The surface this binder covers, on a YfgM family protein from Kingella kingae, is mostly helical. Alanines, leucines, valines and a phenylalanine lie among polar and charged side chains, with a stretch of loop at one edge.

The target sequence: MFDSDITRRSGGGVSLGTENQKAAFFQAQAAQNLANVLLQQKKFDDALAVLNTPVEESFAPVMNEIKGDVLAAQGKTKEAADAYKLALDKLPENSPSRELVQLKAGQL

The starting design, an 89-residue minibinder: SIHVVMGLLLEFAEKLFKNPPSGEAAKDAGNIYMEIMAQQLRDYMREDGLAKSEAHEEELIREFRRDFRRVQRRVVRAKRAAEAAAANN

Predicted complex (target, then binder):
């Protein structure tokens, strides 16, 4: 007789580890979507506040990219460049996202 | 379990409300954030078969929305109490 609890640590099915990863992804994705909505509404300081909400480190590149987008929309070119650089510094060398972020930084 | 993910999302939401968007945007931002998370939870339940029925799925989403709004109200009350205490010193 098996309980509904899953105690395995590897090979999948570890509910607490998977649940933490799901929650971290959902939080970061929701913050990104909210920040982009606020950017579209031109509520720049509000978008930046959302982008400063703590997220799991693997999401830092995309959060910094959007932060660059918000700063660029404000005309804060140096700060936008710095945010894009932070995004690039944390992206894997083989990440497909690098070219887009580099393009955005070059258009400043 | 689905309730573990719901709880973790509520903890993250509390962090947002402690450093909220300003003014009128704070209210709209909260509602948008809640609905994004509610949709994420719905998709998660459907992908992994976590709800027993559509009715059970909707019950869980209603529960999440109630708890989210409770967190939002709790943070606002705590901030007002802290501001009142600071004003008395």
């Amino acid at each position: 007789m098996f309980d509904s609890d899953i105690t395995r640590r590897s090979g999948g099915g570890v509910s607490l580890g998977t649940e933490n990863q799901k929650a971290a992804f959902f939080q970061a994705q929701a913050a990104q979507n909210l920040a982009n909505v606020l950017l579209q509404q031109k509520k720049f300081d509000d978008a930046l506040a959302v982008l400063n909400t703590p997220v799991e480190e693997s999401f830092a590149p995309v959060m910094n990219e959007i932060k660059g987008d918000v700063l660029a929309a404000q005309g804060k070119t140096k700060e936008a460049a710095d945010a894009y650089k932070l995004a690039l510094d944390k992206l894997p060398e083989n990440s497909p996202s690098r070219e887009l972020v580099q393009l955005k930084a070059g258009q400043l | 379990s689905i309730h573990v993910v719901m709880g973790l999302l509520l903890e993250f939401a509390e962090k947002l409300f402690k450093n909220p968007p300003s003014g009128e945007a704070a209210k709209d931002a909260g509602n948008i954030y809640m609905e994004i998370m509610a949709q994420q939870l719905r998709d998660y339940m459907r992908e992994d078969g976590l709800a027993k029925s559509e009715a059970h799925e909707e019950e869980l989403i209603r529960e999440f929305r109630r708890d989210f709004r409770r967190v939002q109200r709790r943070v606002v009350r705590a901030k007002r109490a802290a501001e009142a205490a600071a004003a008395n010193n």

The binder meets this surface with its first two helices and the loop between them. Every structure here is predicted, and every verdict on binding is computed from those structures rather than measured. Each trial makes a mutation in the parent, meaning the best design so far.

Problem: Does L16V give the target a stronger partner than the starting design?

Solution: Yes, a stronger partner is predicted. In the binder's first helix, Leu16 rests against target Val50, whereas the shorter Val16 meets target Thr53. Elsewhere, binder Ile36 gains target Asn33, and binder Ala29 loses target Leu34. A compact side chain may fit better where the target's helix gives way to loop. L16V is carried forward.

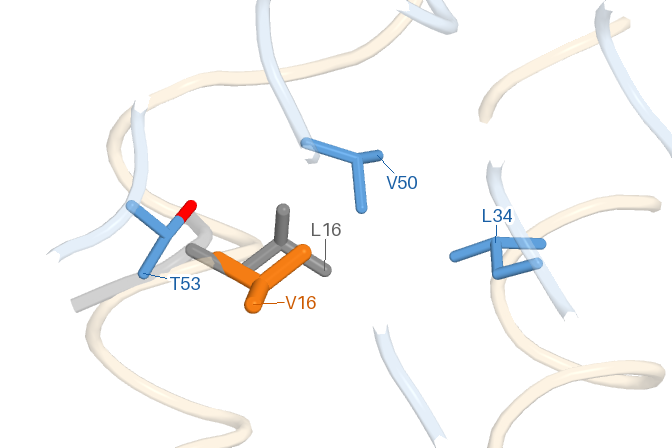
L16V near target Leu34, Val50 and Thr53, with the old side chain in gray, the new one in orange and target residues in blue. In every panel, a dashed line is a polar contact in that particular model; the text follows the consensus of the predictions, so the two can differ.

Problem: Suppose we swap in P20M. Would that be an upgrade for binding?

Solution: Yes, a predicted upgrade. Pro20, in the binder's loop, only grazes target Asp46, while Met20 lies against both Asp46 and Val50, probably thanks to its longer, flexible side chain. Binder Val16 also reaches target Val50, and binder Glu24 forms a salt bridge with target Lys43, though it comes near the like charge of target Asp46. P20M joins the parent.

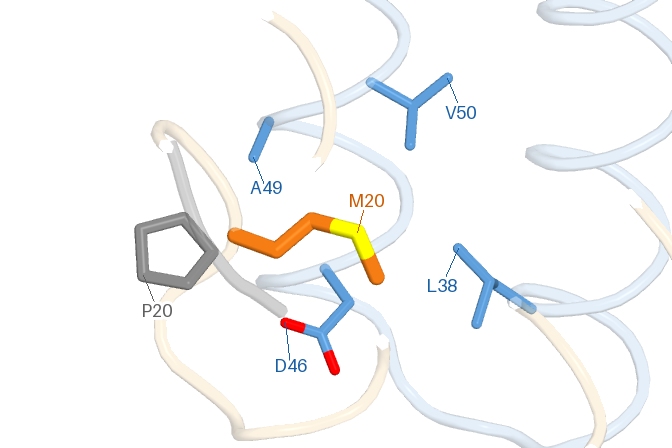
P20M with target Leu38, Asp46, Ala49 and Val50.

Problem: For the S22K variant, which way does binding move, if at all?

Solution: Neither way, by the prediction. Binder Ser22, in the loop, hydrogen-bonds to target Asp46 through backbone and side chain, while Lys22 merely brushes target Asp45 and Asp46. Those bonds may be dispensable, or a positive charge near the acids may offset their loss. The parent stays.

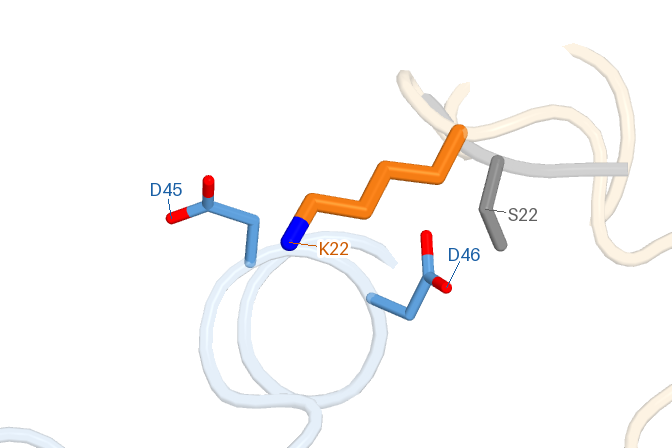
S22K beside target Asp45 and Asp46.

Problem: What does I36L do to the interaction with the target?

Solution: Nothing notable; the modelled interaction holds. In the binder's second helix, Ile36 touches target Ala30 and Asn33, and Leu36 keeps only Asn33. Binder Glu24 loses both its salt bridge and its nearness to a like charge, changes that may cancel. Ile36 remains.

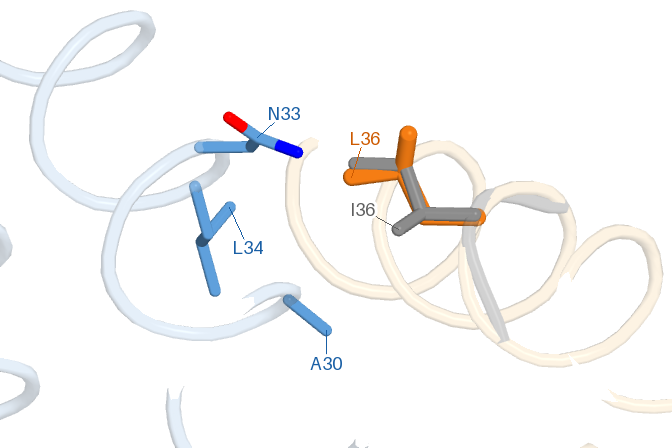
I36L with target Ala30, Asn33 and Leu34.

Problem: Can you tell whether L9I improves the binder's affinity?

Solution: Predicted affinity is steady. Leu9, in the binder's first helix, contacts target Phe26 and Gln27, while Ile9 meets target Ala23 instead. The charge pairings of binder Glu24 again disappear. One nonpolar contact seems able to stand in for another, and the parent keeps Leu9.

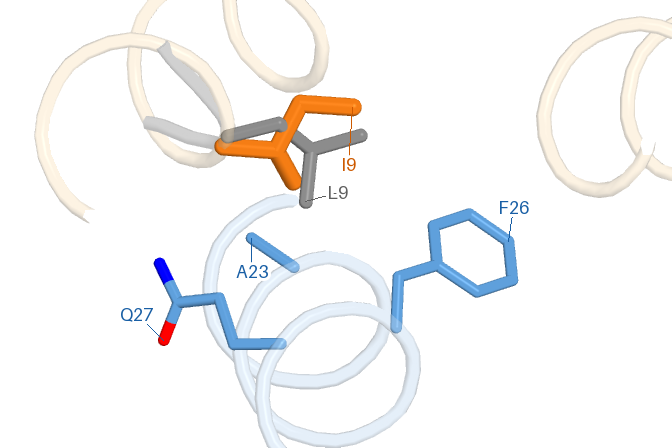
L9I among target Ala23, Phe26 and Gln27.

Problem: How would you rate P21Y: helps, hurts or neutral?

Solution: Neutral, as computed. Binder Pro21 sits against target Asp45 and Asp46, but the larger tyrosine hardly engages them from the loop. Binder Ala29 gains target Leu38, while binder Glu24 loses its charge pairings. Extra bulk need not mean extra contact, and Pro21 stays.

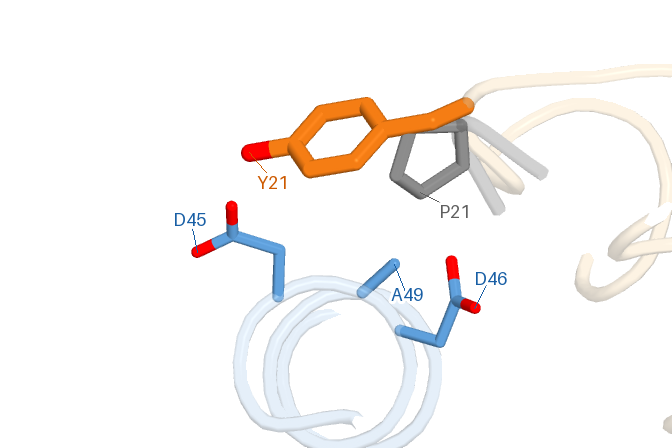
P21Y near target Asp45, Asp46 and Ala49.

Problem: Does E24D give the target a stronger partner than the parent?

Solution: No, an equivalent one is predicted. Glu24, early in the binder's second helix, leans on target Lys43 and forms a salt bridge with it, but also lies near target Asp46. The shorter Asp24 makes no lasting target contact. Giving up an attraction and a repulsion together plausibly costs little. Glu24 is retained.

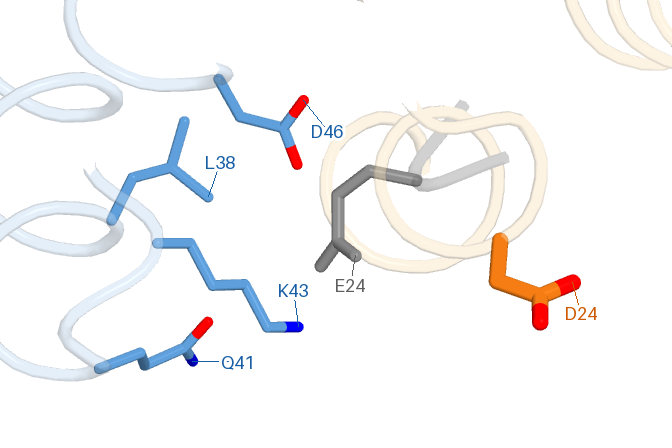
E24D with target Leu38, Gln41, Lys43 and Asp46.

Problem: Suppose Y33L goes in. Is that an upgrade?

Solution: Yes, an upgrade in computed binding. Tyr33, in the binder's second helix, touches target Ala30 and Leu34; Leu33 keeps only Leu34, and binder Ala29 gains target Leu38. Meanwhile binder Leu9 loses target Gln27, binder Val16 loses target Val50, and binder Glu24 loses its salt bridge. These contacts alone do not explain the gain, though removing a bulky ring may let the helix settle better. Y33L joins L16V and P20M in the parent.

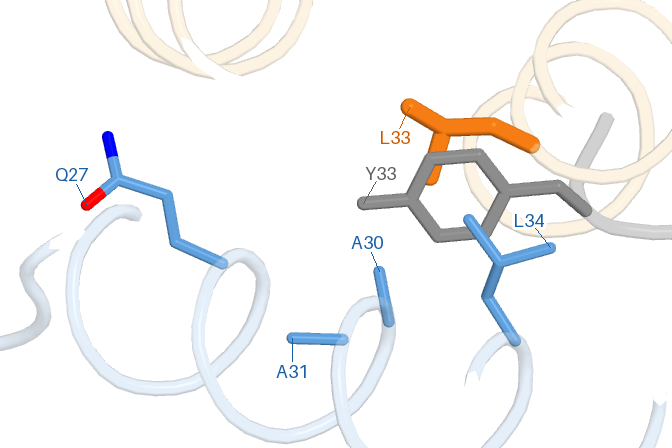
Y33L facing target Gln27, Ala30, Ala31 and Leu34.

Problem: In which direction, if any, does K15Y shift binding?

Solution: No shift is predicted. Lysine and tyrosine alike only skim target Thr53 from the binder's first helix. The position appears too peripheral for the change in chemistry to matter, and the parent is unchanged.

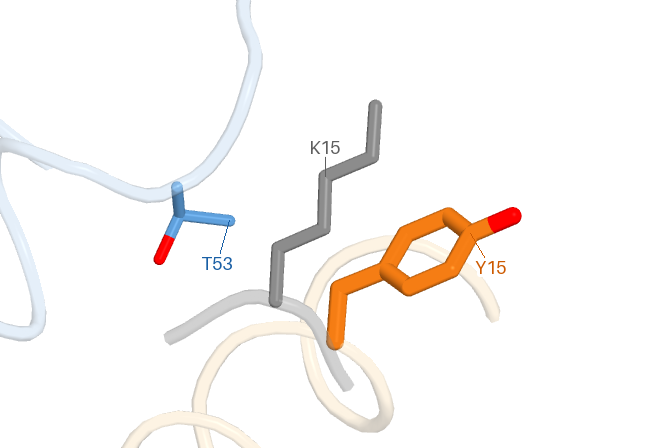
K15Y beside target Thr53.

Problem: What does Q40M do to the interaction?

Solution: The predicted interaction holds. Gln40, in the binder's second helix, rests on target Phe26 and hydrogen-bonds to its backbone and to target Gln29. Met40 gives up those bonds but lies along target Phe26, Gln29 and Ala30, and binder Leu9 regains target Gln27. Broader packing may repay the lost bonds. Gln40 stays.

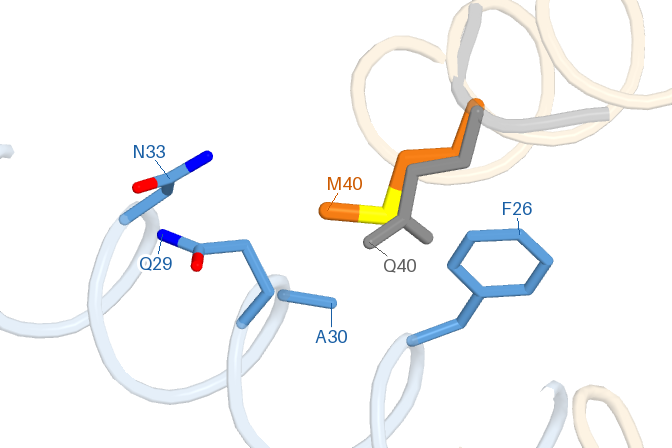
Q40M with target Phe26, Gln29, Ala30 and Asn33.

Problem: Would you say M20L improves affinity?

Solution: No, computed affinity is steady. In the current parent, binder Met20 contacts just target Asp46, and Leu20 does the same. Either nonpolar side chain seems adequate at this loop position, so Met20 remains.

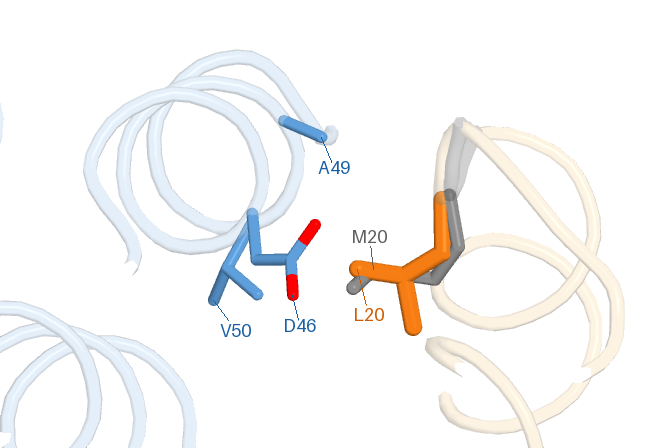
M20L near target Asp46, Ala49 and Val50.

Problem: Does F12Q help, hurt or come out neutral?

Solution: It is predicted to be neutral. Phe12, in the binder's first helix, spreads across target Gln27, Ala31, Thr53 and Val55. Gln12 keeps Gln27 and hydrogen-bonds to the backbone of target Pro54, while binder Asn19 gains a bond to the backbone of target Ala49. These polar links may compensate for the missing ring. The parent keeps Phe12.

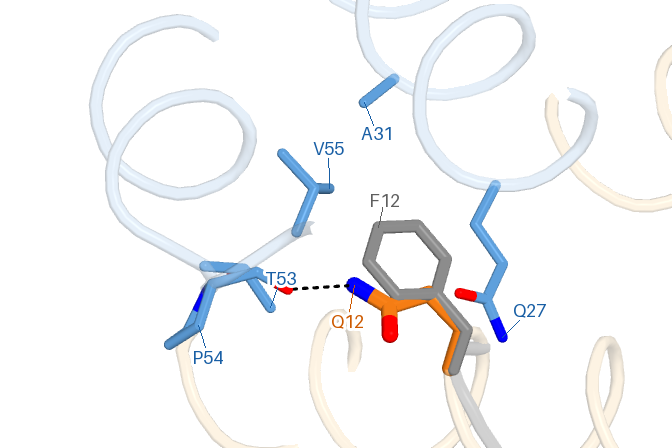
F12Q among target Gln27, Ala31, Thr53, Pro54 and Val55.

Problem: Is the Y44Q variant a stronger partner than the parent?

Solution: No, it is modelled as an equivalent one. From the binder's second helix, both Tyr44 and Gln44 lie against target Lys22 and Phe26, so an aromatic ring appears unnecessary for that contact. The mutation is set aside.

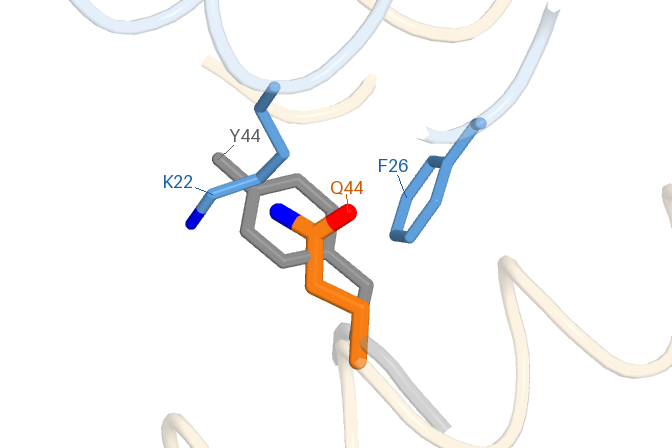
Y44Q beside target Lys22 and Phe26.

Problem: Suppose we take Y44F instead. Would binding get an upgrade?

Solution: No, the prediction is more of a wash. Binder Phe44 retains the tyrosine's contacts with target Lys22 and Phe26, suggesting that the hydroxyl adds little. Tyr44 stays.

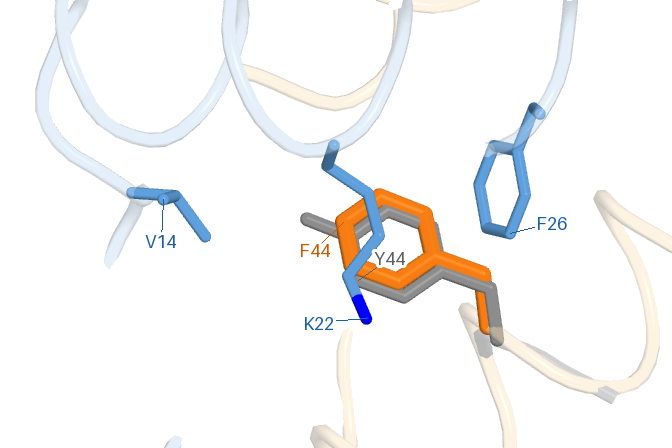
Y44F with target Val14, Lys22 and Phe26.

Problem: With L33A, does binding go up, go down or stay level?

Solution: Computed binding stays level. Binder Leu33 nestles against target Leu34, which Ala33 scarcely reaches. Binder Ala29 loses target Leu38, and binder Leu9 regains target Gln27. Since alanine does about as well as leucine, the earlier gain here probably owes more to removing tyrosine than to leucine's own contact. Leu33 is retained.

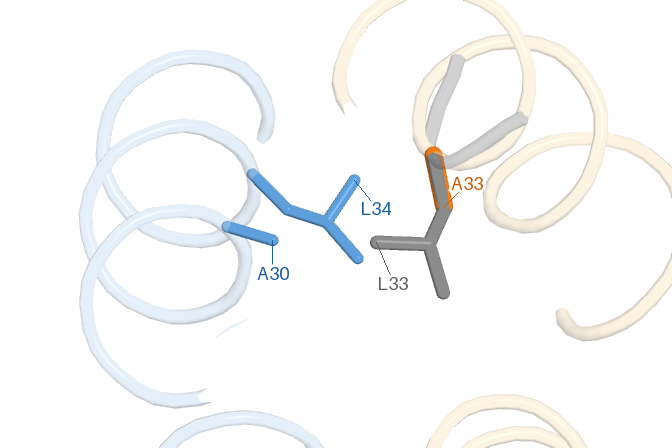
L33A facing target Ala30 and Leu34.

Problem: What effect does K15R have on the interaction?

Solution: Nothing notable is predicted. Binder Lys15 grazes target Thr53, and Arg15 adds only a glancing approach to target Gln27. Like the tyrosine result, this suggests a position on the fringe of the interface. Lys15 remains.

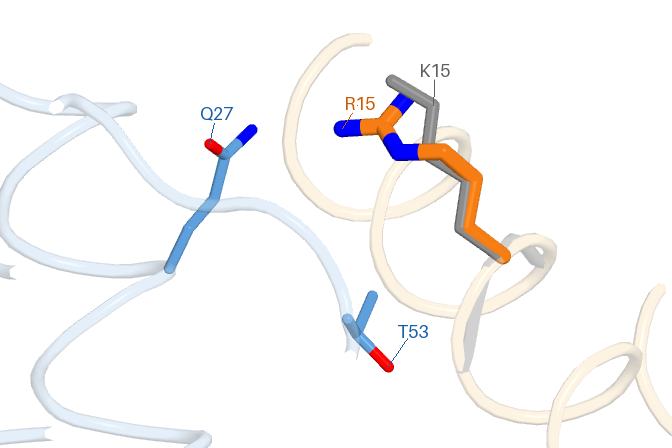
K15R near target Gln27 and Thr53.

Problem: Does A25S improve affinity for the target?

Solution: No, expected affinity is steady. Ala25, in the binder's second helix, hardly meets target Asp46, whereas Ser25 hydrogen-bonds to it, and binder Pro21 picks up target Asp45. The new bond may do little more than replace bonds to water. The parent keeps Ala25.

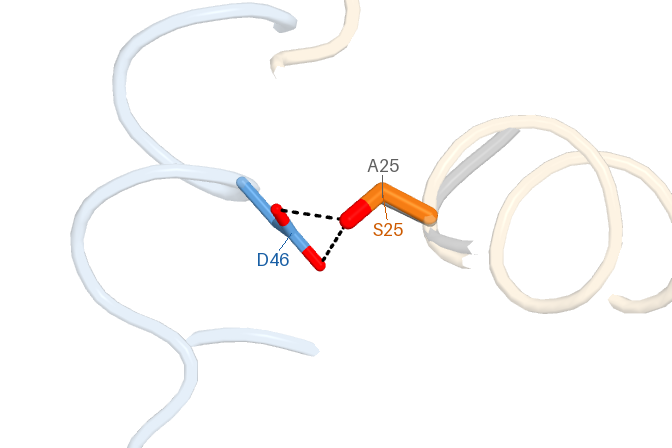
A25S beside target Asp46.

Problem: What is your rating of V16Y: helps, hurts or neutral?

Solution: It hurts predicted binding. Binder Val16 sits against target Thr53, while Tyr16 reaches to target Leu34 and Val50, and binder Phe12 loses target Ala31. The large ring may crowd the site and disturb its neighbor, which would fit valine also outranking leucine here. Val16 stays.

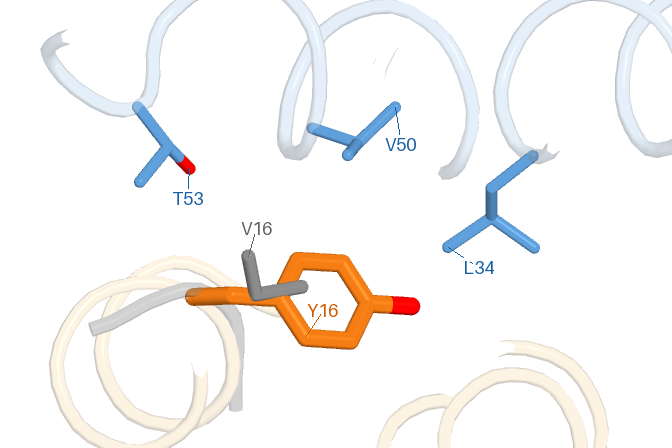
V16Y with target Leu34, Val50 and Thr53.

Problem: Now that the parent carries Leu33, does I36L give the target a stronger partner?

Solution: No, an equivalent one is again predicted. Binder Ile36 touches target Ala30, Asn33 and Leu34, and Leu36 keeps all but Ala30. The branching of this side chain seems to matter little in either setting, and Ile36 remains.

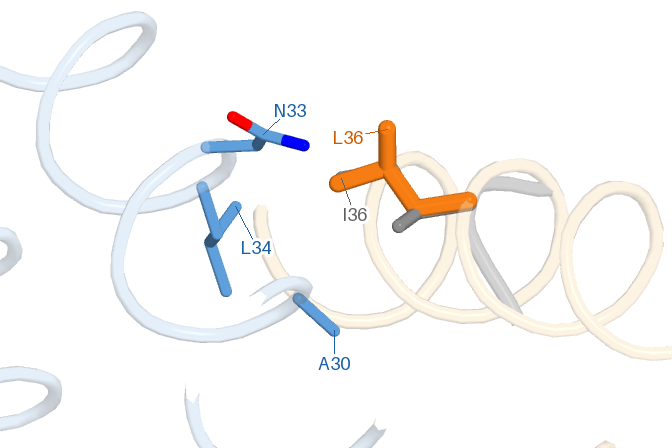
I36L among target Ala30, Asn33 and Leu34.

The best design overall is L16V+P20M+Y33L. Its predicted binding is far better than that of the starting design, and its interface is modelled with confidence.

Its sequence: SIHVVMGLLLEFAEKVFKNMPSGEAAKDAGNILMEIMAQQLRDYMREDGLAKSEAHEEELIREFRRDFRRVQRRVVRAKRAAEAAAANN

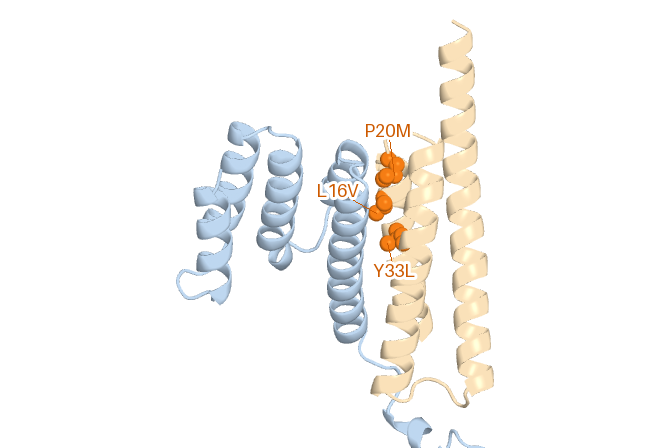
The whole final complex, with the target in pale blue, the binder in pale orange and the side chains of L16V+P20M+Y33L as orange spheres.

What, then, does this target want from a binder? In the predictions, the binder's first helix lays Val4, Val5, Leu8 and Leu9 along the target from Leu16 to Gln27, while binder Phe12, Val16 and Asn19 reach the target loop around Thr53. The binder's second helix sets Ala29, Ile32, Leu33, Ile36 and Met37 over the largely nonpolar patch around target Ala30 and Leu34, with binder Gln40 and Tyr44 against target Phe26. Between the helices, binder Met20 and Pro21 cover target Asp46.

The predictions favor a compact side chain such as valine at binder position 16, methionine or leucine at 20, and leucine or alanine at 33. They tolerate either leucine or isoleucine at 9 and 36, and accept glutamine as readily as the larger or less polar alternatives tried at 12, 40 and 44, though each swap is tested only singly. They offer no reward for the changes at peripheral position 15 or for an extra hydrogen bond to target Asp46. What they suggest avoiding in the binder is proline at 20, leucine at 16, and the bulk of tyrosine at either 16 or 33.